# Shaping an antibody against acyl carrier protein

The target is a bacterial acyl carrier protein, a small protein that shuttles growing acyl chains between enzymes. The site spans helices and loops, mixing hydrophobic side chains with mostly acidic charges.

Target sequence: MSSKETIRSFFGPELENNRVENGDSLLMAGIIDSLKMMDLITFLEKEFDVSIGDDELMPENFDSIEAIDAFILEKKAA

Starting antibody Fv: VH: QVQLVQSGSELKKPGASVRISCKASGYKSTKYLSNWVRQAPGQGLEWMGWIDSVFGIPTYAQAFTGRFVFSLDTSVNTAYLQINSLEAGDTAVYYCARARHGERVGMAYWGQGTLVTVSS VL: QSALTQPPSASGSPGQSVTISCTGTSSDIGGYDYVSWYQQHPGSAPKLIIYEVSKRPSGVPDRFSGSKSGNTASLTVSGLQAEDEADYYCSSLTSGNKIVFGGGTKLTVL

This is the structural model for those sequences.
Amino acid sequence: MSSKETIRSFFGPELENNRVENGDSLLMAGIIDSLKMMDLITFLEKEFDVSIGDDELMPENFDSIEAIDAFILEKKAA
Amino acid sequence: QVQLVQSGSELKKPGASVRISCKASGYKSTKYLSNWVRQAPGQGLEWMGWIDSVFGIPTYAQAFTGRFVFSLDTSVNTAYLQINSLEAGDTAVYYCARARHGERVGMAYWGQGTLVTVSS
Amino acid sequence: QSALTQPPSASGSPGQSVTISCTGTSSDIGGYDYVSWYQQHPGSAPKLIIYEVSKRPSGVPDRFSGSKSGNTASLTVSGLQAEDEADYYCSSLTSGNKIVFGGGTKLTVL
């Protein structure tokens, strides 16, 4: 299973129901809220066995499936 | 060691605005929800909403959509509540609160409360 | 606005047990294991005494216990002491990813 497929699974059927593509903004699509953002961070740390630091908590890292995937791939290569 | 310290009490006229600050010290987490809770005199606790530290997305309880604005300055670990177009019914104690690191929704840390009195 | 129902008052004698109920719906207490209980003495901020239904923060005595069944959460205070006289509030996560409080229960120790 690709990392993008794993990341999409966190959001469930809401992505398909709202026709959200991997490059689309999750904020603009109304997919993410305050609680879901915190849950997303927890999910990513557990699922990919990474630690997300303070200086990495920037909106551009988490606002699309593609951005999240690129961030995770970069974390795992380090 | 965690402290949430709020700005002092406010006496305001109807129609004015107020901004309450809540500065955290000793709080180590950078991924958190900053809660706001209202308590009118002699009344129970009312969850107003929260704002996240990552995107700064506010979530408001339905009764607090409109005149209430949350913001967060993570560089100084300070949350803000602004109340616009104050009404007499806004007279209350306002609390900020946060969960422990790694905990989701249980509000373990509370500010001392800020009394806002709206009177003509 | 309270979506969770608590009795407005409860009482017990020193050394006895009191249970405070908190009733919601399948969209809050029934659907999520994120029930908290708060104790508030007059003039003070609330204090978290139970989180995630039944967990106690460090420093909270084990005579405070929490549980739930269906849509009803319960706080039990055993071995009642005078300092337990306070207002108690339950809260729950909701399906809307928001928090709701109960209306509060004034506990009197007779």

Every structure and every effect on binding here is a computational prediction, not a measurement. Antibody residues carry HC (heavy chain) or LC (light chain), and unprefixed residues belong to the target. Numbering is sequential along each chain. Each variant is compared with the reference, the best design so far.

## 1. HC D52G

Would HC D52G count as affinity maturation? Yes, predicted affinity improves, and this variant becomes the reference.

The CDR-H2 aspartate rests against target S34, whereas glycine makes a backbone hydrogen bond to it. Removing the side chain may let the loop settle closer. The gain comes even though HC K31 loses its M38 contact and E45 salt bridge, and HC V54 loses L57.

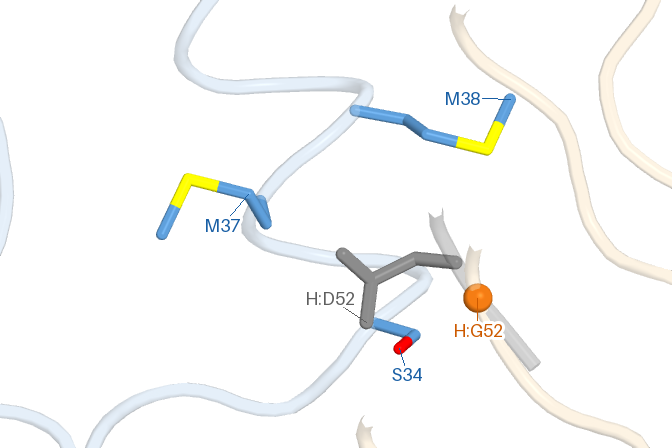
HC D52G with target S34, M37 and M38, showing the old side chain in gray, the new residue in orange and the target in blue. Each close-up shows one of several predicted models, with close polar atoms joined by dashes; the text counts only contacts that most of the models share.

## 2. HC I57L

Should you prioritize making HC I57L? There is no particular reason to: predicted binding is about the same, so the reference stays.

Leucine preserves this CDR-H2 position's contact with L27 and backbone hydrogen bond to S34. Its D33 contact disappears, as does the HC G52 hydrogen bond, but the similar hydrophobic side chain seems an adequate substitute.

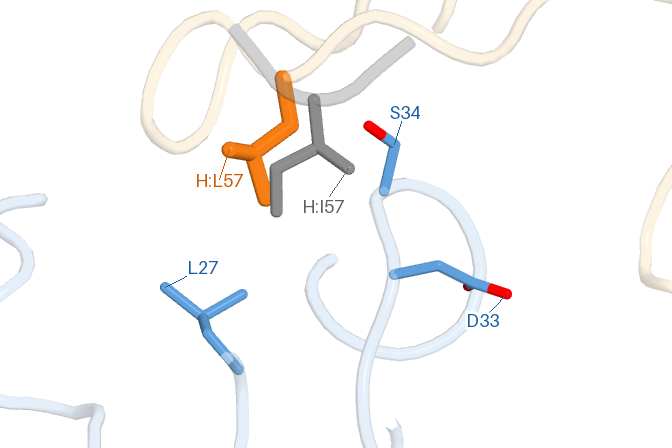
HC I57L with target L27, D33 and S34.

## 3. HC F55W

Does HC F55W strengthen or weaken the complex? It strengthens the modelled complex and is carried forward.

Phenylalanine in CDR-H2 already lies against M37, M58, P59 and F62. Tryptophan keeps these, reaches L27 and D63, and hydrogen-bonds to the L57 backbone, although HC T30 stops packing against D54. The larger ring probably covers this hydrophobic patch better, and it brings an NH donor that phenylalanine lacks.

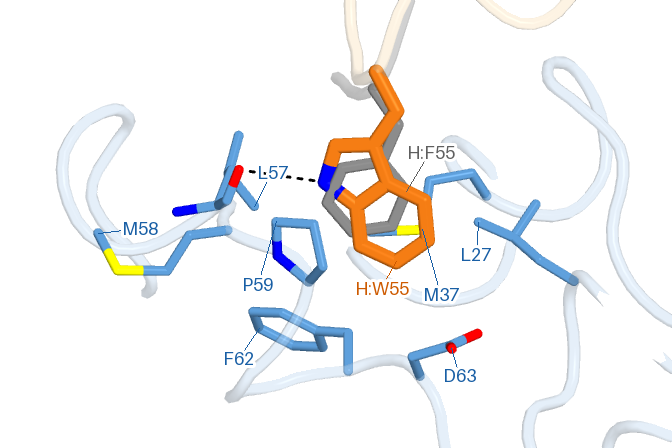
HC F55W with target L27, M37, L57, M58, P59, F62 and D63.

## 4. HC R104H

Is HC R104H a stronger or weaker binder than the reference? It is predicted to be much weaker and is dropped.

The CDR-H3 arginine leans on L35 and forms a salt bridge with D39. Histidine touches L35 and M38 but loses the bridge. Being shorter and mostly neutral, it is probably a poor partner for D39.

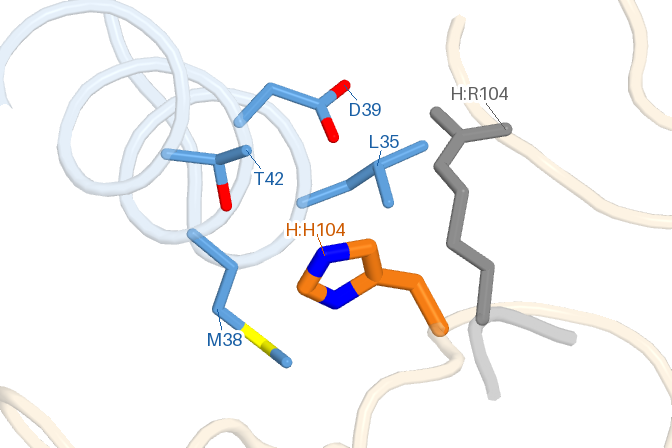
HC R104H with target L35, M38, D39 and T42.

## 5. HC W55M/LC N97R

With HC W55M/LC N97R, does the antibody hold on any differently? Yes, its predicted hold loosens, so neither replacement is kept.

Methionine retains only M37 and P59 from tryptophan's patch and loses the hydrogen bond. In CDR-L3, arginine turns asparagine's hydrogen bond with D33 into a salt bridge but sits near the positive K36. HC K31 also loses a salt bridge to D54. Reduced packing or charge repulsion could be responsible, and this variant cannot separate them.

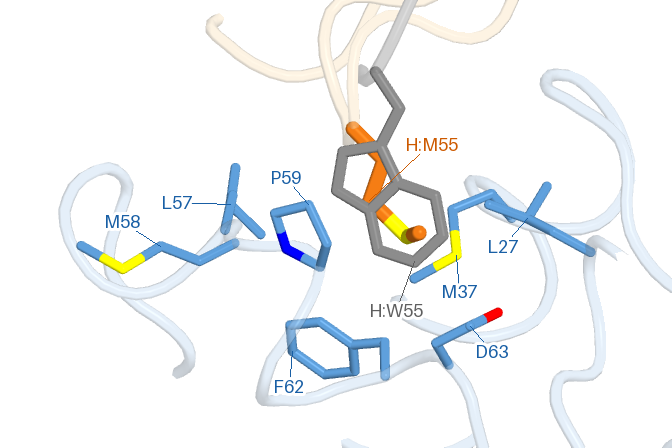
HC W55M with target L27, M37, L57, M58, P59, F62 and D63.

## 6. LC N97E

Does LC N97E mature affinity? No, computed affinity erodes sharply, and asparagine stays.

Glutamate keeps the L35 contact and gains a salt bridge to K36, but trades the hydrogen bond with D33 for a negative charge beside it. That repulsion likely outweighs the gains, including new HC R104 contacts with M38 and T42. Between oppositely charged neighbors, a neutral amide may fit best.

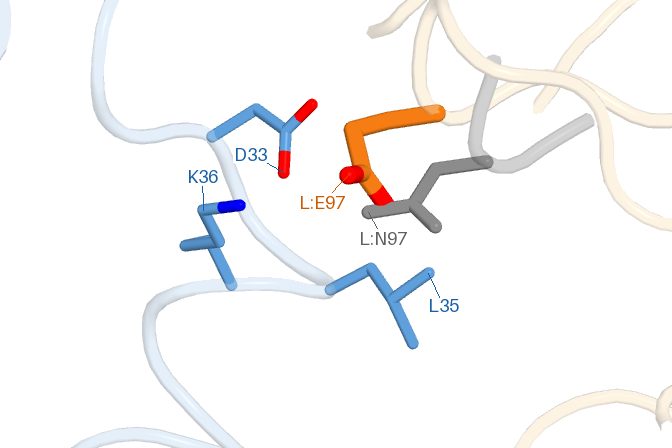
LC N97E with target D33, L35 and K36.

## 7. HC G56Q

Does HC G56Q deserve priority? Not especially: expected binding is essentially unchanged, and glycine remains.

Neither residue makes a lasting target contact from this CDR-H2 position, which may explain the tolerance. Neighboring HC I57 loses its packing against L27 and D33 at no evident cost.

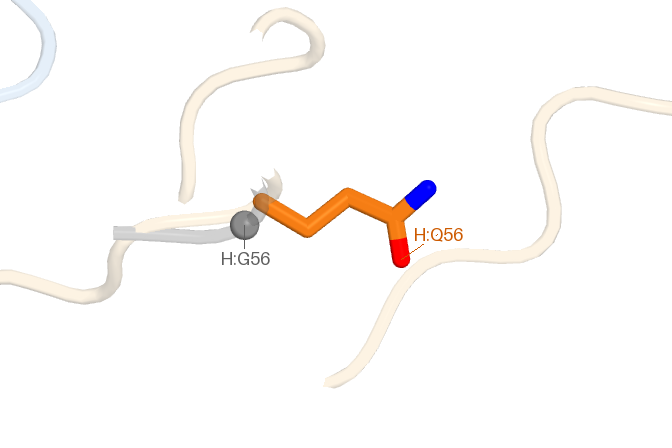
HC G56Q, with no target residue near enough to draw.

## 8. HC V105D

Does HC V105D tighten or loosen the complex? It loosens the predicted complex greatly and is set aside.

The CDR-H3 valine only grazes L35, and aspartate has no consistent target contact. That small difference hardly explains the result. However, HC R104 also loses its L35 contact, so the new charge may disturb the loop.

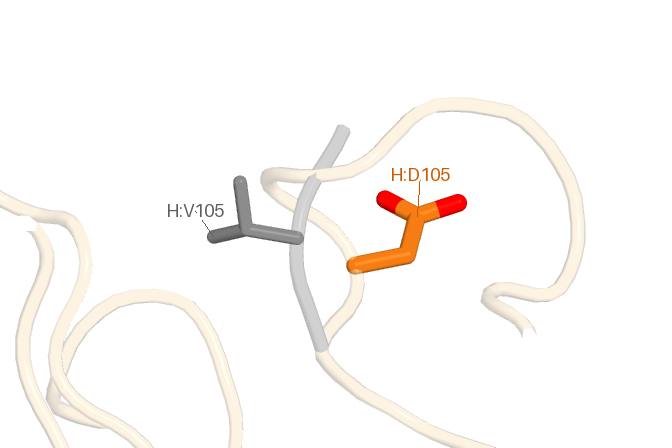
HC V105D, with the earlier binder overlaid on the new pose and no target residue near enough to draw.

## 9. HC R104K

Which describes HC R104K better, a stronger binder or a weaker one? Neither: it is predicted to bind equivalently, and the reference keeps arginine.

Lysine preserves both the L35 contact and the D39 salt bridge. Set beside the histidine result, this suggests that a long, positively charged side chain is what matters.

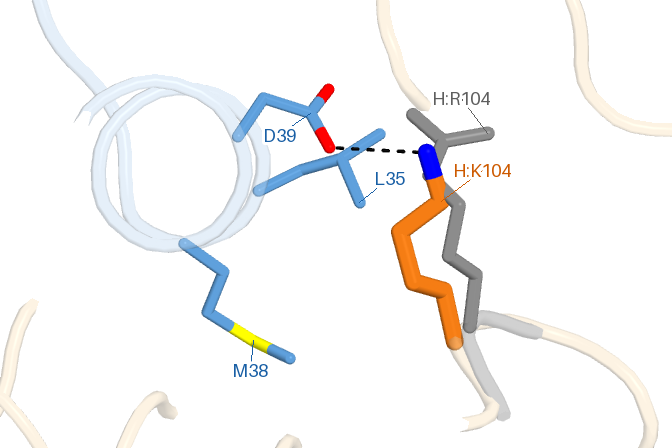
HC R104K with target L35, M38 and D39.

## 10. HC V54A

Does swapping in HC V54A change the antibody's grip? Yes, the modelled grip is far weaker, so valine stays.

Valine in CDR-H2 nestles against M37 and L57, which alanine scarcely reaches. The lost hydrophobic packing probably costs more than is regained by HC T30 touching D54 and HC K31 hydrogen-bonding to the I52 backbone.

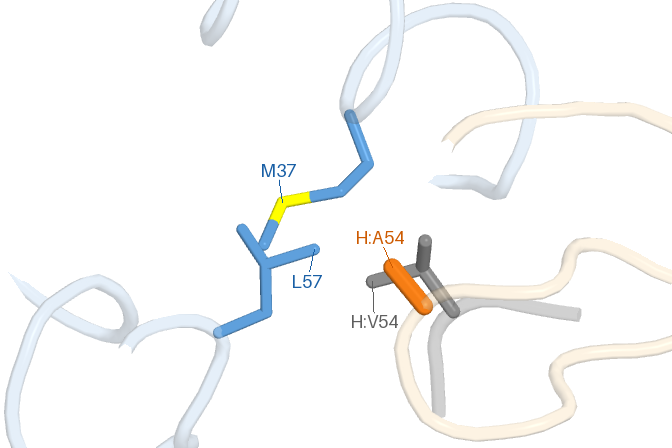
HC V54A with target M37 and L57.

## 11. HC G52N/HC I57T

Is HC G52N/HC I57T an affinity-maturing change? No, predicted affinity falls steeply, and the reference stands.

In the reference, both positions make backbone hydrogen bonds to S34, and HC I57 touches L27 and D33. The variant cannot be placed reliably, so its contacts offer no explanation. Asparagine might crowd S34, or threonine might supply too little hydrophobic surface.

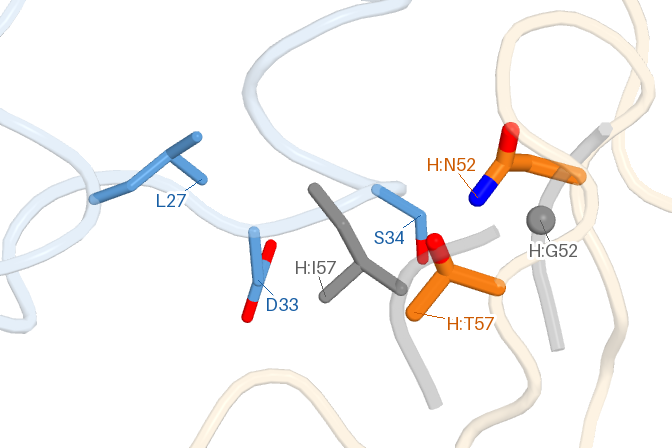
HC G52N/HC I57T with target L27, D33 and S34.

## 12. HC T30H

Should HC T30H move up your list of binders to make? Nothing argues for it: computed binding stays level, and threonine is retained.

This CDR-H1 position exchanges a hydrogen bond to D54 for packing against the same residue, apparently an even trade.

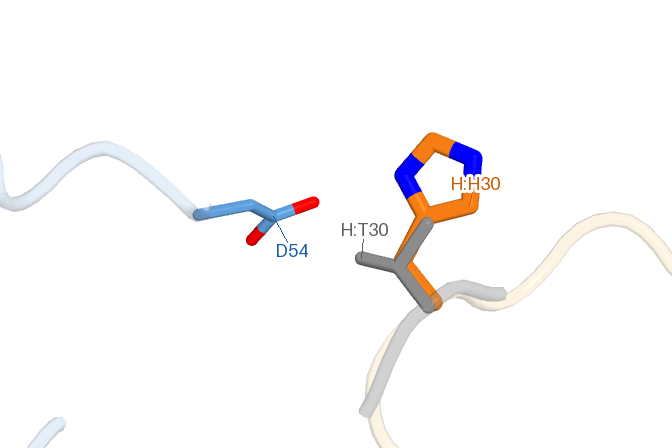
HC T30H with target D54.

## 13. HC G52V/HC W55G

Does HC G52V/HC W55G strengthen or weaken the complex? It severely weakens predicted binding and is discarded.

No trustworthy bound arrangement emerges, so the new contacts are unknown. Glycine removes the ring covering the patch around M37 and P59, while valine adds branched bulk beside S34. Either could account for the loss.

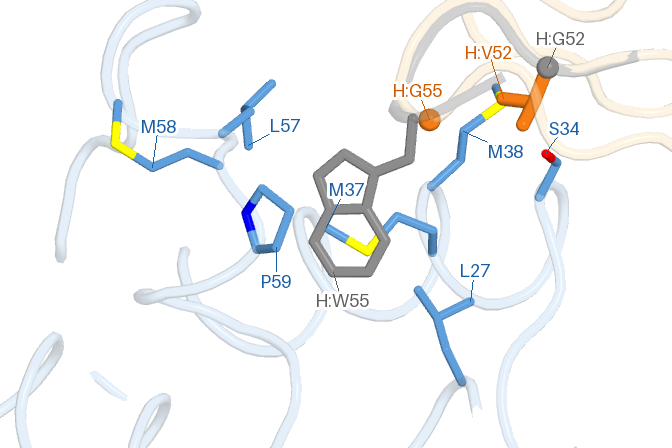
HC G52V/HC W55G overlaid on the earlier pose, with target L27, S34, M37, M38, L57, M58 and P59.

## 14. HC K31R/LC Y34S

Is HC K31R/LC Y34S stronger or weaker than the reference? It is a stronger predicted binder, and both replacements are carried forward.

Lysine in CDR-H1 forms a salt bridge with D54 and touches L57. Arginine keeps both, adding a salt bridge to E45 and a hydrogen bond to the I52 backbone. Its broad guanidinium group suits such clustered acceptors. Elsewhere, LC N97 gains packing against D33 while HC I57 loses it.

Neither tyrosine nor serine at LC 34, in CDR-L1, engages the target consistently. The contacts point toward arginine, but no variant isolates either replacement.

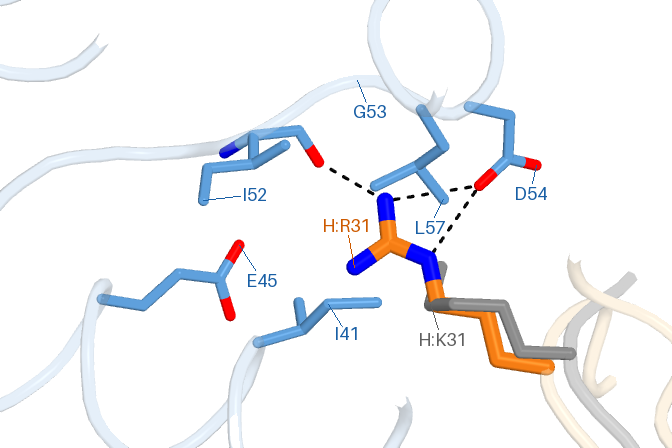
HC K31R with target I41, E45, I52, G53, D54 and L57.

## 15. HC W55R

If we swap in HC W55R, does the hold change? Yes, it is expected to be much poorer, so tryptophan remains.

Tryptophan covers L27, M37, M58, P59 and F62, whereas the arginine variant's placement is too uncertain to assign contacts. A charged, flexible side chain probably suits this hydrophobic surface badly.

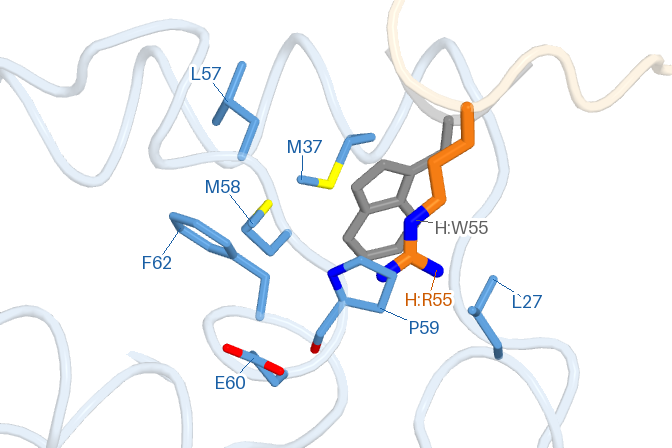
HC W55R overlaid on the earlier pose, with target L27, M37, L57, M58, P59, E60 and F62.

## 16. HC G56Q

Would HC G56Q mature affinity in the updated reference? No, predicted affinity stays flat, and it is not adopted.

As before, neither glycine nor glutamine finds a stable partner on the target.

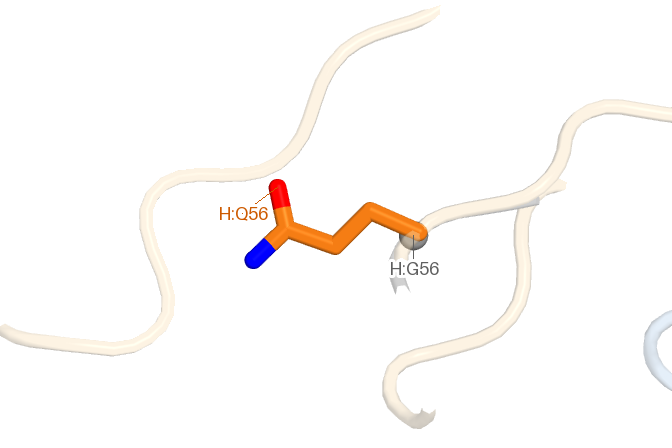
HC G56Q, with no target residue within drawing distance.

## The resulting design

The best design is variant 14, carrying HC K31R/HC D52G/HC F55W/LC Y34S. It is predicted to bind far better than the start, with a confidently modelled interface.

Final sequence: VH: QVQLVQSGSELKKPGASVRISCKASGYKSTRYLSNWVRQAPGQGLEWMGWIGSVWGIPTYAQAFTGRFVFSLDTSVNTAYLQINSLEAGDTAVYYCARARHGERVGMAYWGQGTLVTVSS VL: QSALTQPPSASGSPGQSVTISCTGTSSDIGGYDSVSWYQQHPGSAPKLIIYEVSKRPSGVPDRFSGSKSGNTASLTVSGLQAEDEADYYCSSLTSGNKIVFGGGTKLTVL

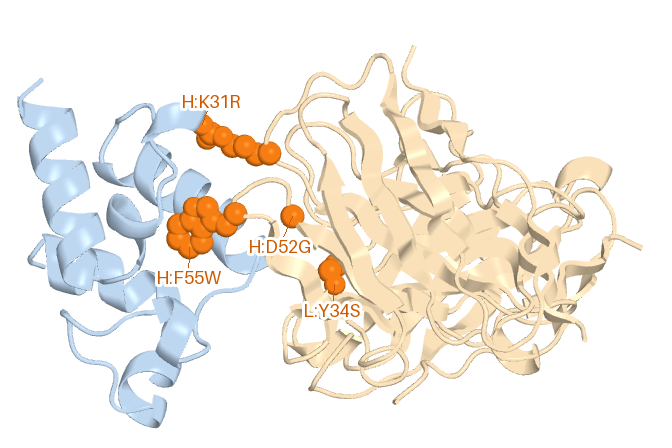
The final complex, with the target pale blue, the antibody pale orange and side chains that differ from the start as orange spheres.

## What this target wants

The predictions favor a hydrophobic CDR-H2: a large aromatic at HC 55, preferably tryptophan, and valine at HC 54 against M37, I41 and L57. Beside S34, they favor glycine at HC 52 and accept isoleucine or leucine at HC 57. HC L33, HC W50 and LC L93 surround L35, though their importance is untested.

Around this core, they favor arginine or lysine at HC 104 for D39, neutral asparagine at LC 97 for D33, and probably arginine at HC 31 for E45 and D54. HC 30 and HC 56 tolerate the replacements tried.

They disfavor shrinking HC 54, removing the HC 55 ring, losing the HC 104 salt bridge, and placing an acid at LC 97 or HC 105.